The site on this bacterial flavodoxin domain-containing protein posed a problem of polar recognition. Its helices, strand and loops mixed charged and hydrogen-bonding groups with a few hydrophobic side chains, and a binder covering such a surface must compensate for the water it displaces.

Target sequence: MKGAIFFSGKYGSTEQYANWIGEATGLPVFSINNPNADPSEFDYLILGSSIIYFKLSIRKWAEVNLSKLNGRSKILFSVSGAGPSDKLERWVAKSFPTVLLSQMDHVALAGRLDHSKVNWLIKLSLWIGSLFNPDPLASKEERYGFDHVDKDSIKPIIERIGQLMHDVVPVKN

Starting nanobody (VHH): QVQLQESGGGLVQAGGSLRLSCAVSGITVSIIAMYWYRQAPGKQRELVAIIKVNGSTIYADSAKGRFTISRDNTKNTVYLQMDNLKPEDTAVYYCNAVYKDGDYWGQGTQVTVSS

The predicted pose of the binder on its target:
Amino acid sequence: MKGAIFFSGKYGSTEQYANWIGEATGLPVFSINNPNADPSEFDYLILGSSIIYFKLSIRKWAEVNLSKLNGRSKILFSVSGAGPSDKLERWVAKSFPTVLLSQMDHVALAGRLDHSKVNWLIKLSLWIGSLFNPDPLASKEERYGFDHVDKDSIKPIIERIGQLMHDVVPVKN
Amino acid sequence: QVQLQESGGGLVQAGGSLRLSCAVSGITVSIIAMYWYRQAPGKQRELVAIIKVNGSTIYADSAKGRFTISRDNTKNTVYLQMDNLKPEDTAVYYCNAVYKDGDYWGQGTQVTVSS
Repeated sequence: MKGAIFFSGKYGSTEQYANWIGEATGLPVFSINNPNADPSEFDYLILGSSIIYFKLSIRKWAEVNLSKLNGRSKILFSVSGAGPSDKLERWVAKSFPTVLLSQMDHVALAGRLDHSKVNWLIKLSLWIGSLFNPDPLASKEERYGFDHVDKDSIKPIIERIGQLMHDVVPVKN
Repeated sequence: QVQLQESGGGLVQAGGSLRLSCAVSGITVSIIAMYWYRQAPGKQRELVAIIKVNGSTIYADSAKGRFTISRDNTKNTVYLQMDNLKPEDTAVYYCNAVYKDGDYWGQGTQVTVSS
């Protein structure tokens, strides 16, 4: 079976995870902004998304391209500052039409906060939170950013890709 | 070609149980999501249950707690176990798969629940 990786965003932890998965699996890696990349040419898909303002950054692209994604097994990895949580799983479940959700397996990954790329409202929220944090190191991380990116967290994704890569359409006897 | 064939329907009394089977050929059930739908007379077809590639399941509110979707990868077959059946469960039940450009349906199996 033929697979590809599509990710939303550039110069961030989502792209970094997408590239690590591509290196480990040999799958081609595309930005969703690449006009020459057509997800309908593939049998299964790996979708990478950031969480920005409590929304998956890939969501709109997936809805616009629904007919090209439909009928293909999808592994969605999401990248957020904190990583996995029950609240995150509920957001993901609300972010897509049922037709896409039913074909989609979600893996939550932890990302980084790059202060230089963060919206001023988020910066203000983090700065306010740092004022109430008595730990000087934690307060500094809230004001200046952090990096929770973990390459080993992609292992479940790699294992699932291996299963899809080696699964064969039933041979007729 | 992908073919789906339902079986296991019939007449059952309220409170009873029934297991539907969907035999699949032309595609491996472990690589795609599989669906059960139903259509009662005079109503639109409605989703009943989904089994995802990773084995996790999603149920319509009307099915939760009473119906169980499962699959057997060695037999390439999907099941719908229906317990505590009610007269409102009377419908033709269809299994469904979507793979790339194909939307595949079985012929349907009638389930009739008498009071």

All structures and binding effects were predicted by computation, not measured. Numbering is sequential along each chain, rather than by an antibody scheme.

## Variant 1: I27V, Y35M, Y99Q

With I27V, Y35M and Y99Q, predicted affinity fell far below that of the starting design, which remained the current lead. Binder Tyr35 in CDR1 had hydrogen-bonded to target Ser102 and Gln103, whereas the other edited residues only grazed the surface. Losing its hydroxyl may have mattered, but the variant could not be placed reliably.

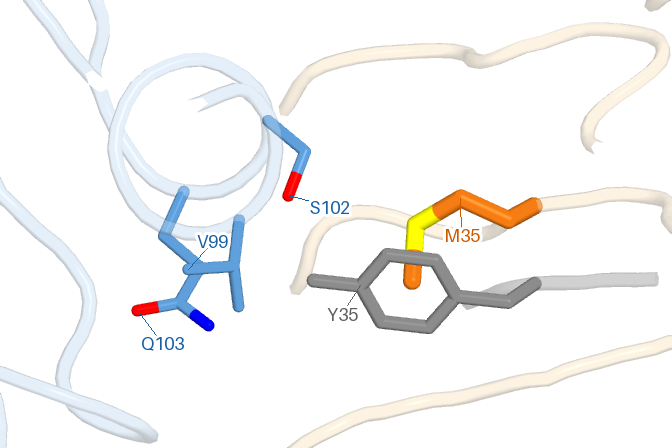
Y35M beside target Ser102 and Gln103, with the old side chain gray, the new one orange and target residues blue. Here and below, any dashes link polar atoms that lie close in one sampled model; the description keeps to bonds found in a majority of the models.

## Variant 2: I31K, Y99I, K100Y

Per the model, I31K, Y99I and K100Y greatly impaired recognition, leaving no dependable complex. Binder Lys100 in CDR3 had formed a salt bridge with target Asp43, which neutral tyrosine could not reproduce. I31K also put a charge where isoleucine had rested against target Met1 and Asp167.

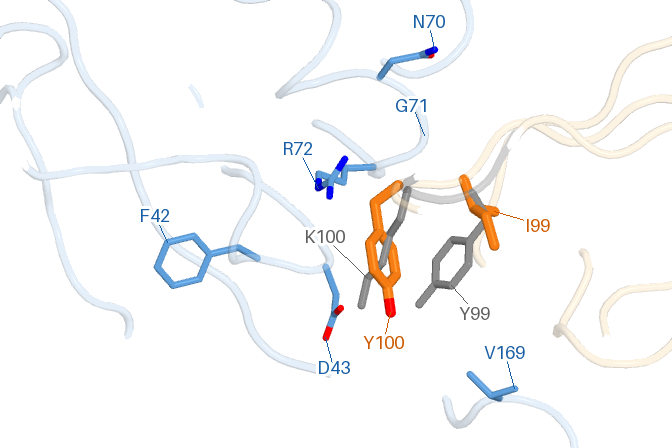
K100Y and Y99I, laid onto the earlier pose, near target Asp43, Gly71 and Arg72.

## Variant 3: I31N, N54S, Y99L

Carrying I31N, N54S and Y99L, the binder was predicted to attach more firmly and became the current lead. Its Asn31 hydrogen-bonded to target Asp167, as an isoleucine side chain could not, and made a backbone hydrogen bond with target Ser73. Binder Ser54 kept the hydrogen bond to target Asp105 and added one involving the backbone, while binder Leu99 settled against target Pro170. Better polar pairing probably helped, although no single edit could be credited.

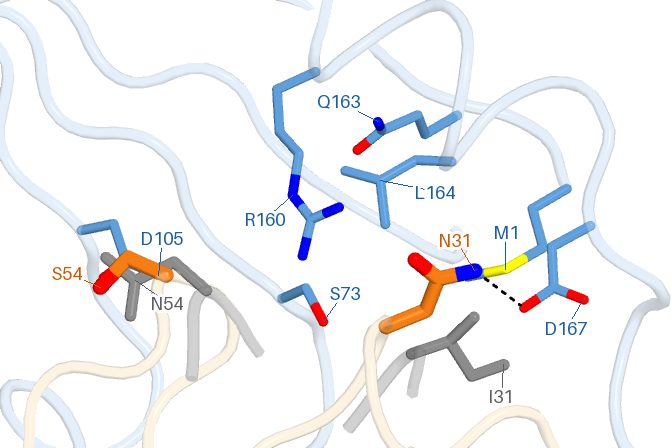
I31N and N54S near target Ser73, Asp105 and Asp167.

## Variant 4: Y35F, I50V, D101Y

After Y35F, I50V and D101Y, expected affinity dropped steeply, and the binding geometry was uncertain. Phenylalanine lacked the hydroxyl that had reached target Ser102 and Gln103, and valine shortened a side chain lying against that serine. Binder Asp101, which had hydrogen-bonded to the backbone of target Lys172, was also gone.

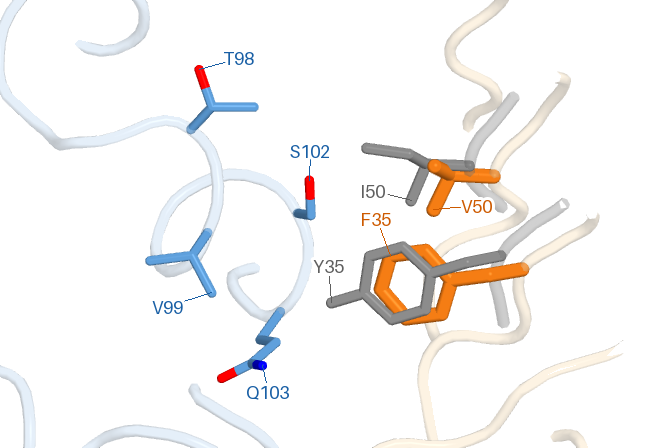
Y35F and I50V beside target Ser102 and Gln103.

## Variant 5: Y35K, V53W, Y104D

The model indicated that Y35K, V53W and Y104D severely weakened recognition. No trustworthy structure emerged. Tryptophan may have crowded target Asp105 and Arg160, which valine had only brushed, but the binder also gave up Tyr35 and the Tyr104 ring that had lain against target Lys172.

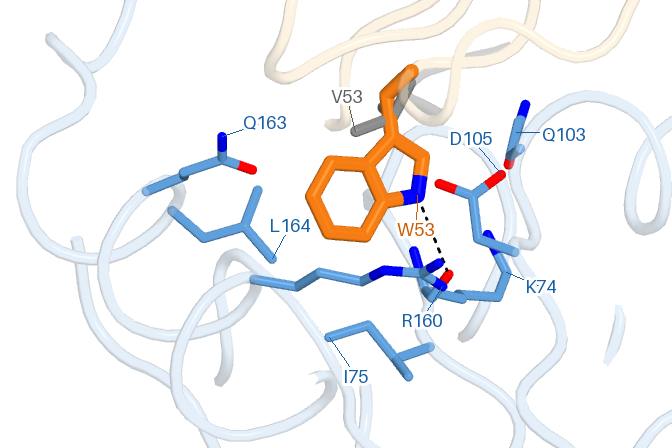
V53W near target Asp105, Arg160 and Leu164.

## Variant 6: S54N, V98N

Bearing S54N and V98N, the binder was expected to hold far less firmly, with no settled orientation. S54N removed the serine paired with target Asp105, and V98N put an amide near target Asn70 and Gly71. Because the starting binder had accommodated Asn54, that reversal alone did not readily explain so large a loss.

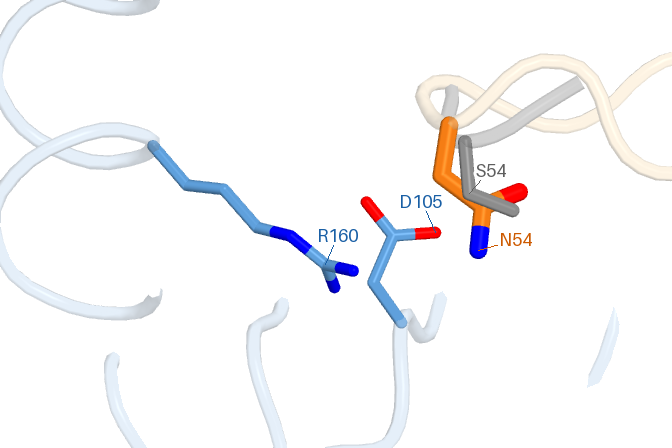
S54N beside target Asp105 and Arg160.

## Variant 7: A33G, V53I, S54D

With A33G, V53I and S54D, computed affinity decreased sharply. S54D introduced a carboxylate where serine had bonded to target Asp105, suggesting charge repulsion, and A33G deleted the methyl group touching target Gln103. No reliable complex was available to support either explanation.

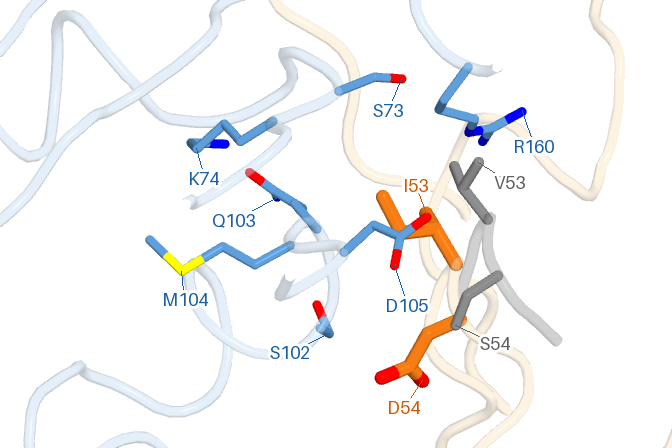
V53I and S54D near target Asp105 and Arg160.

## Variant 8: T28K, D101Y, Y104S

According to the model, T28K, D101Y and Y104S badly impaired recognition and left the placement unresolved. Binder Thr28 had hydrogen-bonded to target Asp167, while binder Asp101 and Tyr104 had both contacted target Lys172. The edits therefore probably loosened CDR1 and CDR3 together.

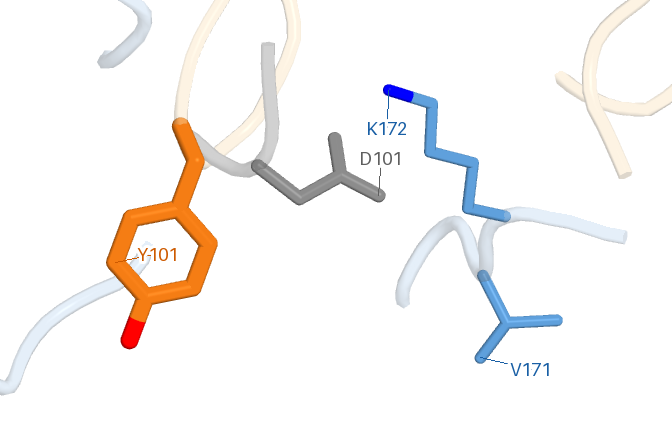
D101Y, laid onto the earlier pose, beside target Val171 and Lys172.

## Variant 9: N31R, V53S, D101N

Carrying N31R, V53S and D101N, the binder was predicted to attach much less firmly. Its Arg31 formed a salt bridge with target Asp167, but its Thr28 lost the hydrogen bond to that residue. Binder Asn101 let go of target Lys172, and binder Ser53 stayed peripheral. The new charge pair apparently could not offset these losses and reduced packing elsewhere.

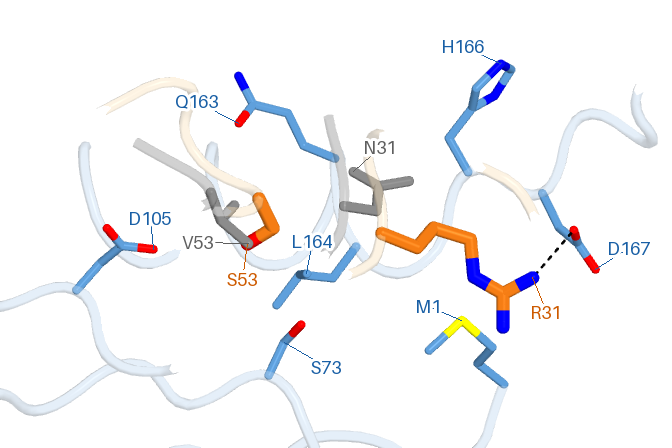
N31R and V53S near target Met1, Ser73 and Asp167.

## Variant 10: G26S, L99Y, D101Y

Following G26S, L99Y and D101Y, predicted affinity fell greatly. Bulky rings replaced the CDR3 side chains that had met target Pro170 and Lys172, and CDR1 lost a flexible glycine. Poorer loop fit was plausible, although the new contacts could not be established.

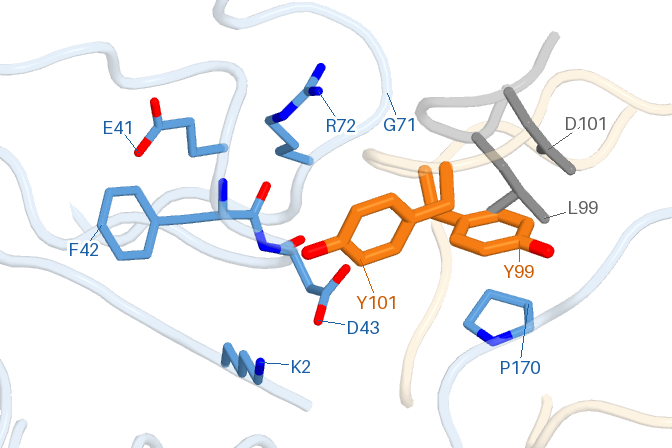
D101Y and L99Y, laid onto the earlier pose, near target Asp43, Arg72 and Pro170.

## Variant 11: I27V, K52V, L99W

In the model, I27V, K52V and L99W strongly impaired recognition, yielding no credible arrangement. Binder Lys52 in CDR2 had hydrogen-bonded to the backbone of target Leu101 and Met104, a task impossible for valine's short, nonpolar side chain. The other edits altered residues resting on target Pro170 and may have contributed.

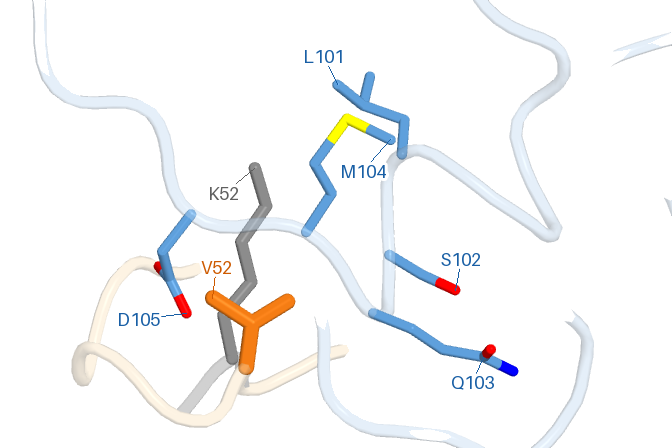
K52V, laid onto the earlier pose, beside target Leu101, Met104 and Asp105.

## Variant 12: I27R, I32R

Bearing I27R and I32R, the binder was expected to hold more firmly and became the current lead. Its Ile32 had scarcely reached target Ser73, whereas Arg32 formed a salt bridge with target Asp167. Binder Asn31 also gained a hydrogen bond to the backbone of target His166. These gains seemingly outweighed the packing lost between binder positions 27 and 99 and target Pro170; Arg27 itself made only glancing contact.

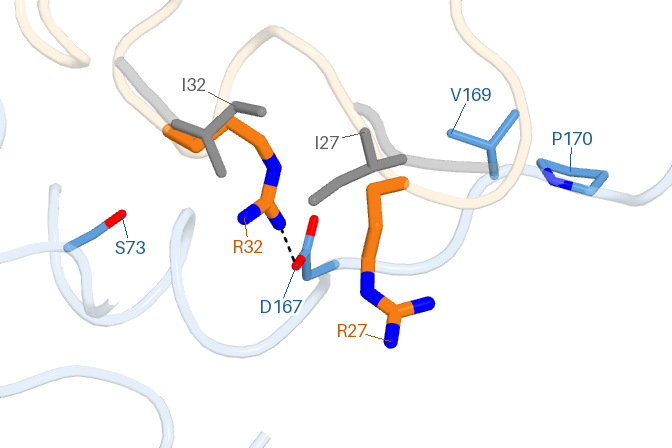
I27R and I32R near target Ser73, Asp167 and Pro170.

## Variant 13: G26Q, R27I, I50Y

With G26Q, R27I and I50Y, predicted affinity increased, making this the current lead. Binder Gln26 and Ile27 made no lasting target contact, suggesting that Arg27 had been dispensable. Binder Tyr50 lay against target Ser102, as isoleucine had. Elsewhere, binder Ser30 gained a backbone hydrogen bond with target Gln163, and binder Asn31 traded bonds to the target backbone for one to that glutamine's side chain. The contacts did not reveal which edit helped.

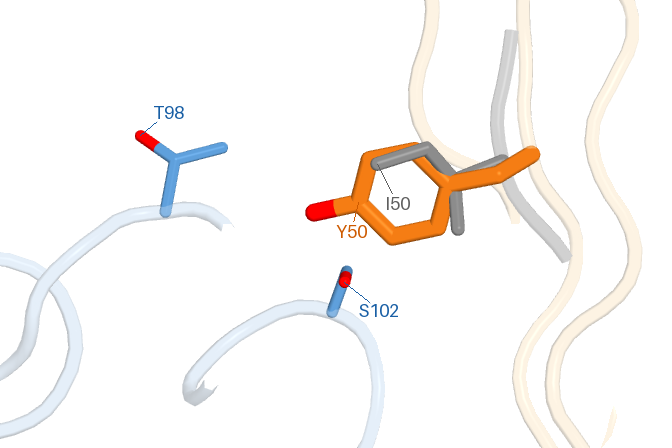
I50Y beside target Thr98 and Ser102.

## Variant 14: T28M, Y35H

Per the model, T28M and Y35H impaired recognition. Binder Met28 still engaged target Asp167 through packing and a backbone hydrogen bond, but lacked threonine's hydroxyl. Binder His35 lost tyrosine's hydrogen bond to target Ser102, perhaps for lack of reach, and binder Lys52 no longer leaned on that serine.

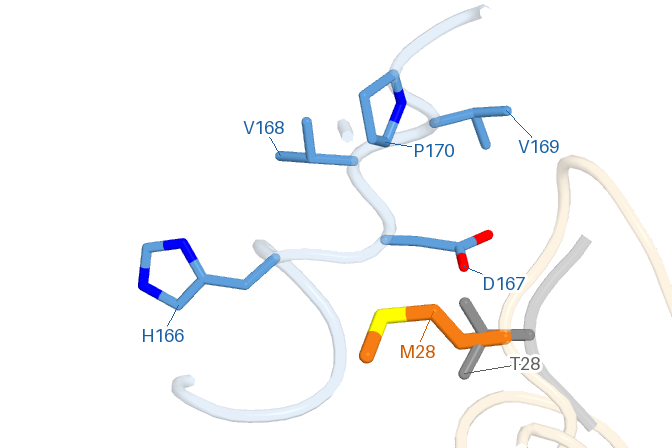
T28M near target Asp167, Val168 and Pro170.

## Variant 15: N31H, R32K, V98F

Carrying N31H, R32K and V98F, the binder was predicted to attach far less firmly. Its Lys32 bonded to the backbone of target Gly71 instead of pairing with target Asp167, and neither His31 nor Thr28 of the binder hydrogen-bonded to that aspartate. Binder Phe98 remained marginal, so the dismantled aspartate network was the likeliest cause.

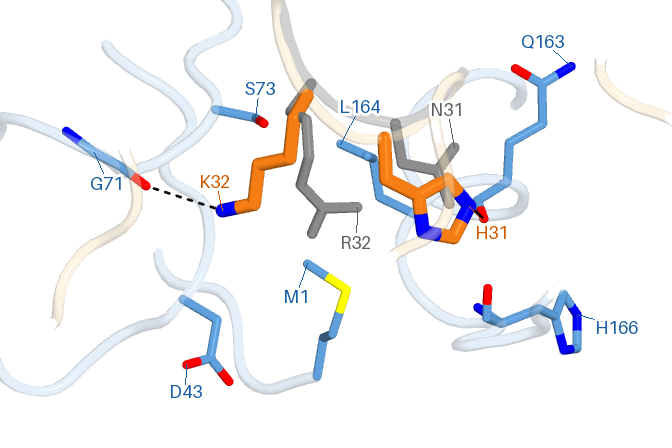
N31H and R32K near target Gly71, Ser73 and Gln163.

## The resulting design

Variant 13 was the best overall, with predicted binding far better than the starting design's. It carried G26Q, I31N, I32R, I50Y, N54S and Y99L.

Final sequence: QVQLQESGGGLVQAGGSLRLSCAVSQITVSNRAMYWYRQAPGKQRELVAYIKVSGSTIYADSAKGRFTISRDNTKNTVYLQMDNLKPEDTAVYYCNAVLKDGDYWGQGTQVTVSS

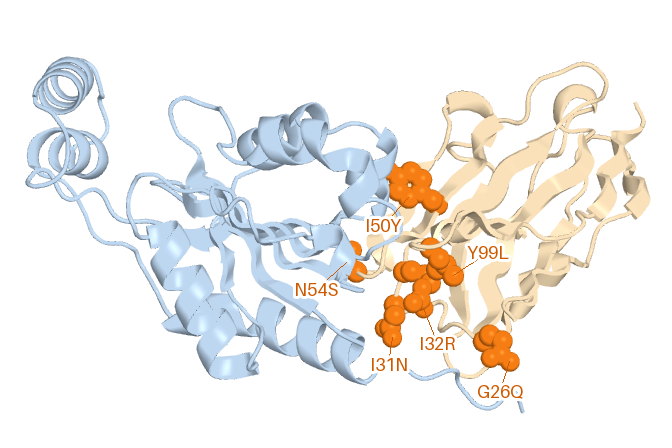
The final complex, with the target pale blue, the binder pale orange and side chains differing from the start as orange spheres.

The predictions favored closely fitted polar partners for the target's aspartates. Target Asp167 took a hydroxyl, an amide and a guanidinium from binder Thr28, Asn31 and Arg32. Target Asp105 paired with the binder's small Ser54, and target Asp43 with its positive Lys100. Around target Ser102, the favored binder offered tyrosines at 35 and 50, with the long Lys52 donating hydrogen bonds to the nearby target backbone.

The predictions disfavored binders that replaced Tyr35, Lys52 or Lys100, put lysine, arginine or histidine at 31, or placed an acid at 54. Even lysine for Arg32 failed to preserve the salt bridge. Because these edits always came in groups, each warning remained an inference, but together they suggested that this target rewarded side-chain reach and hydrogen-bond geometry more than charge alone.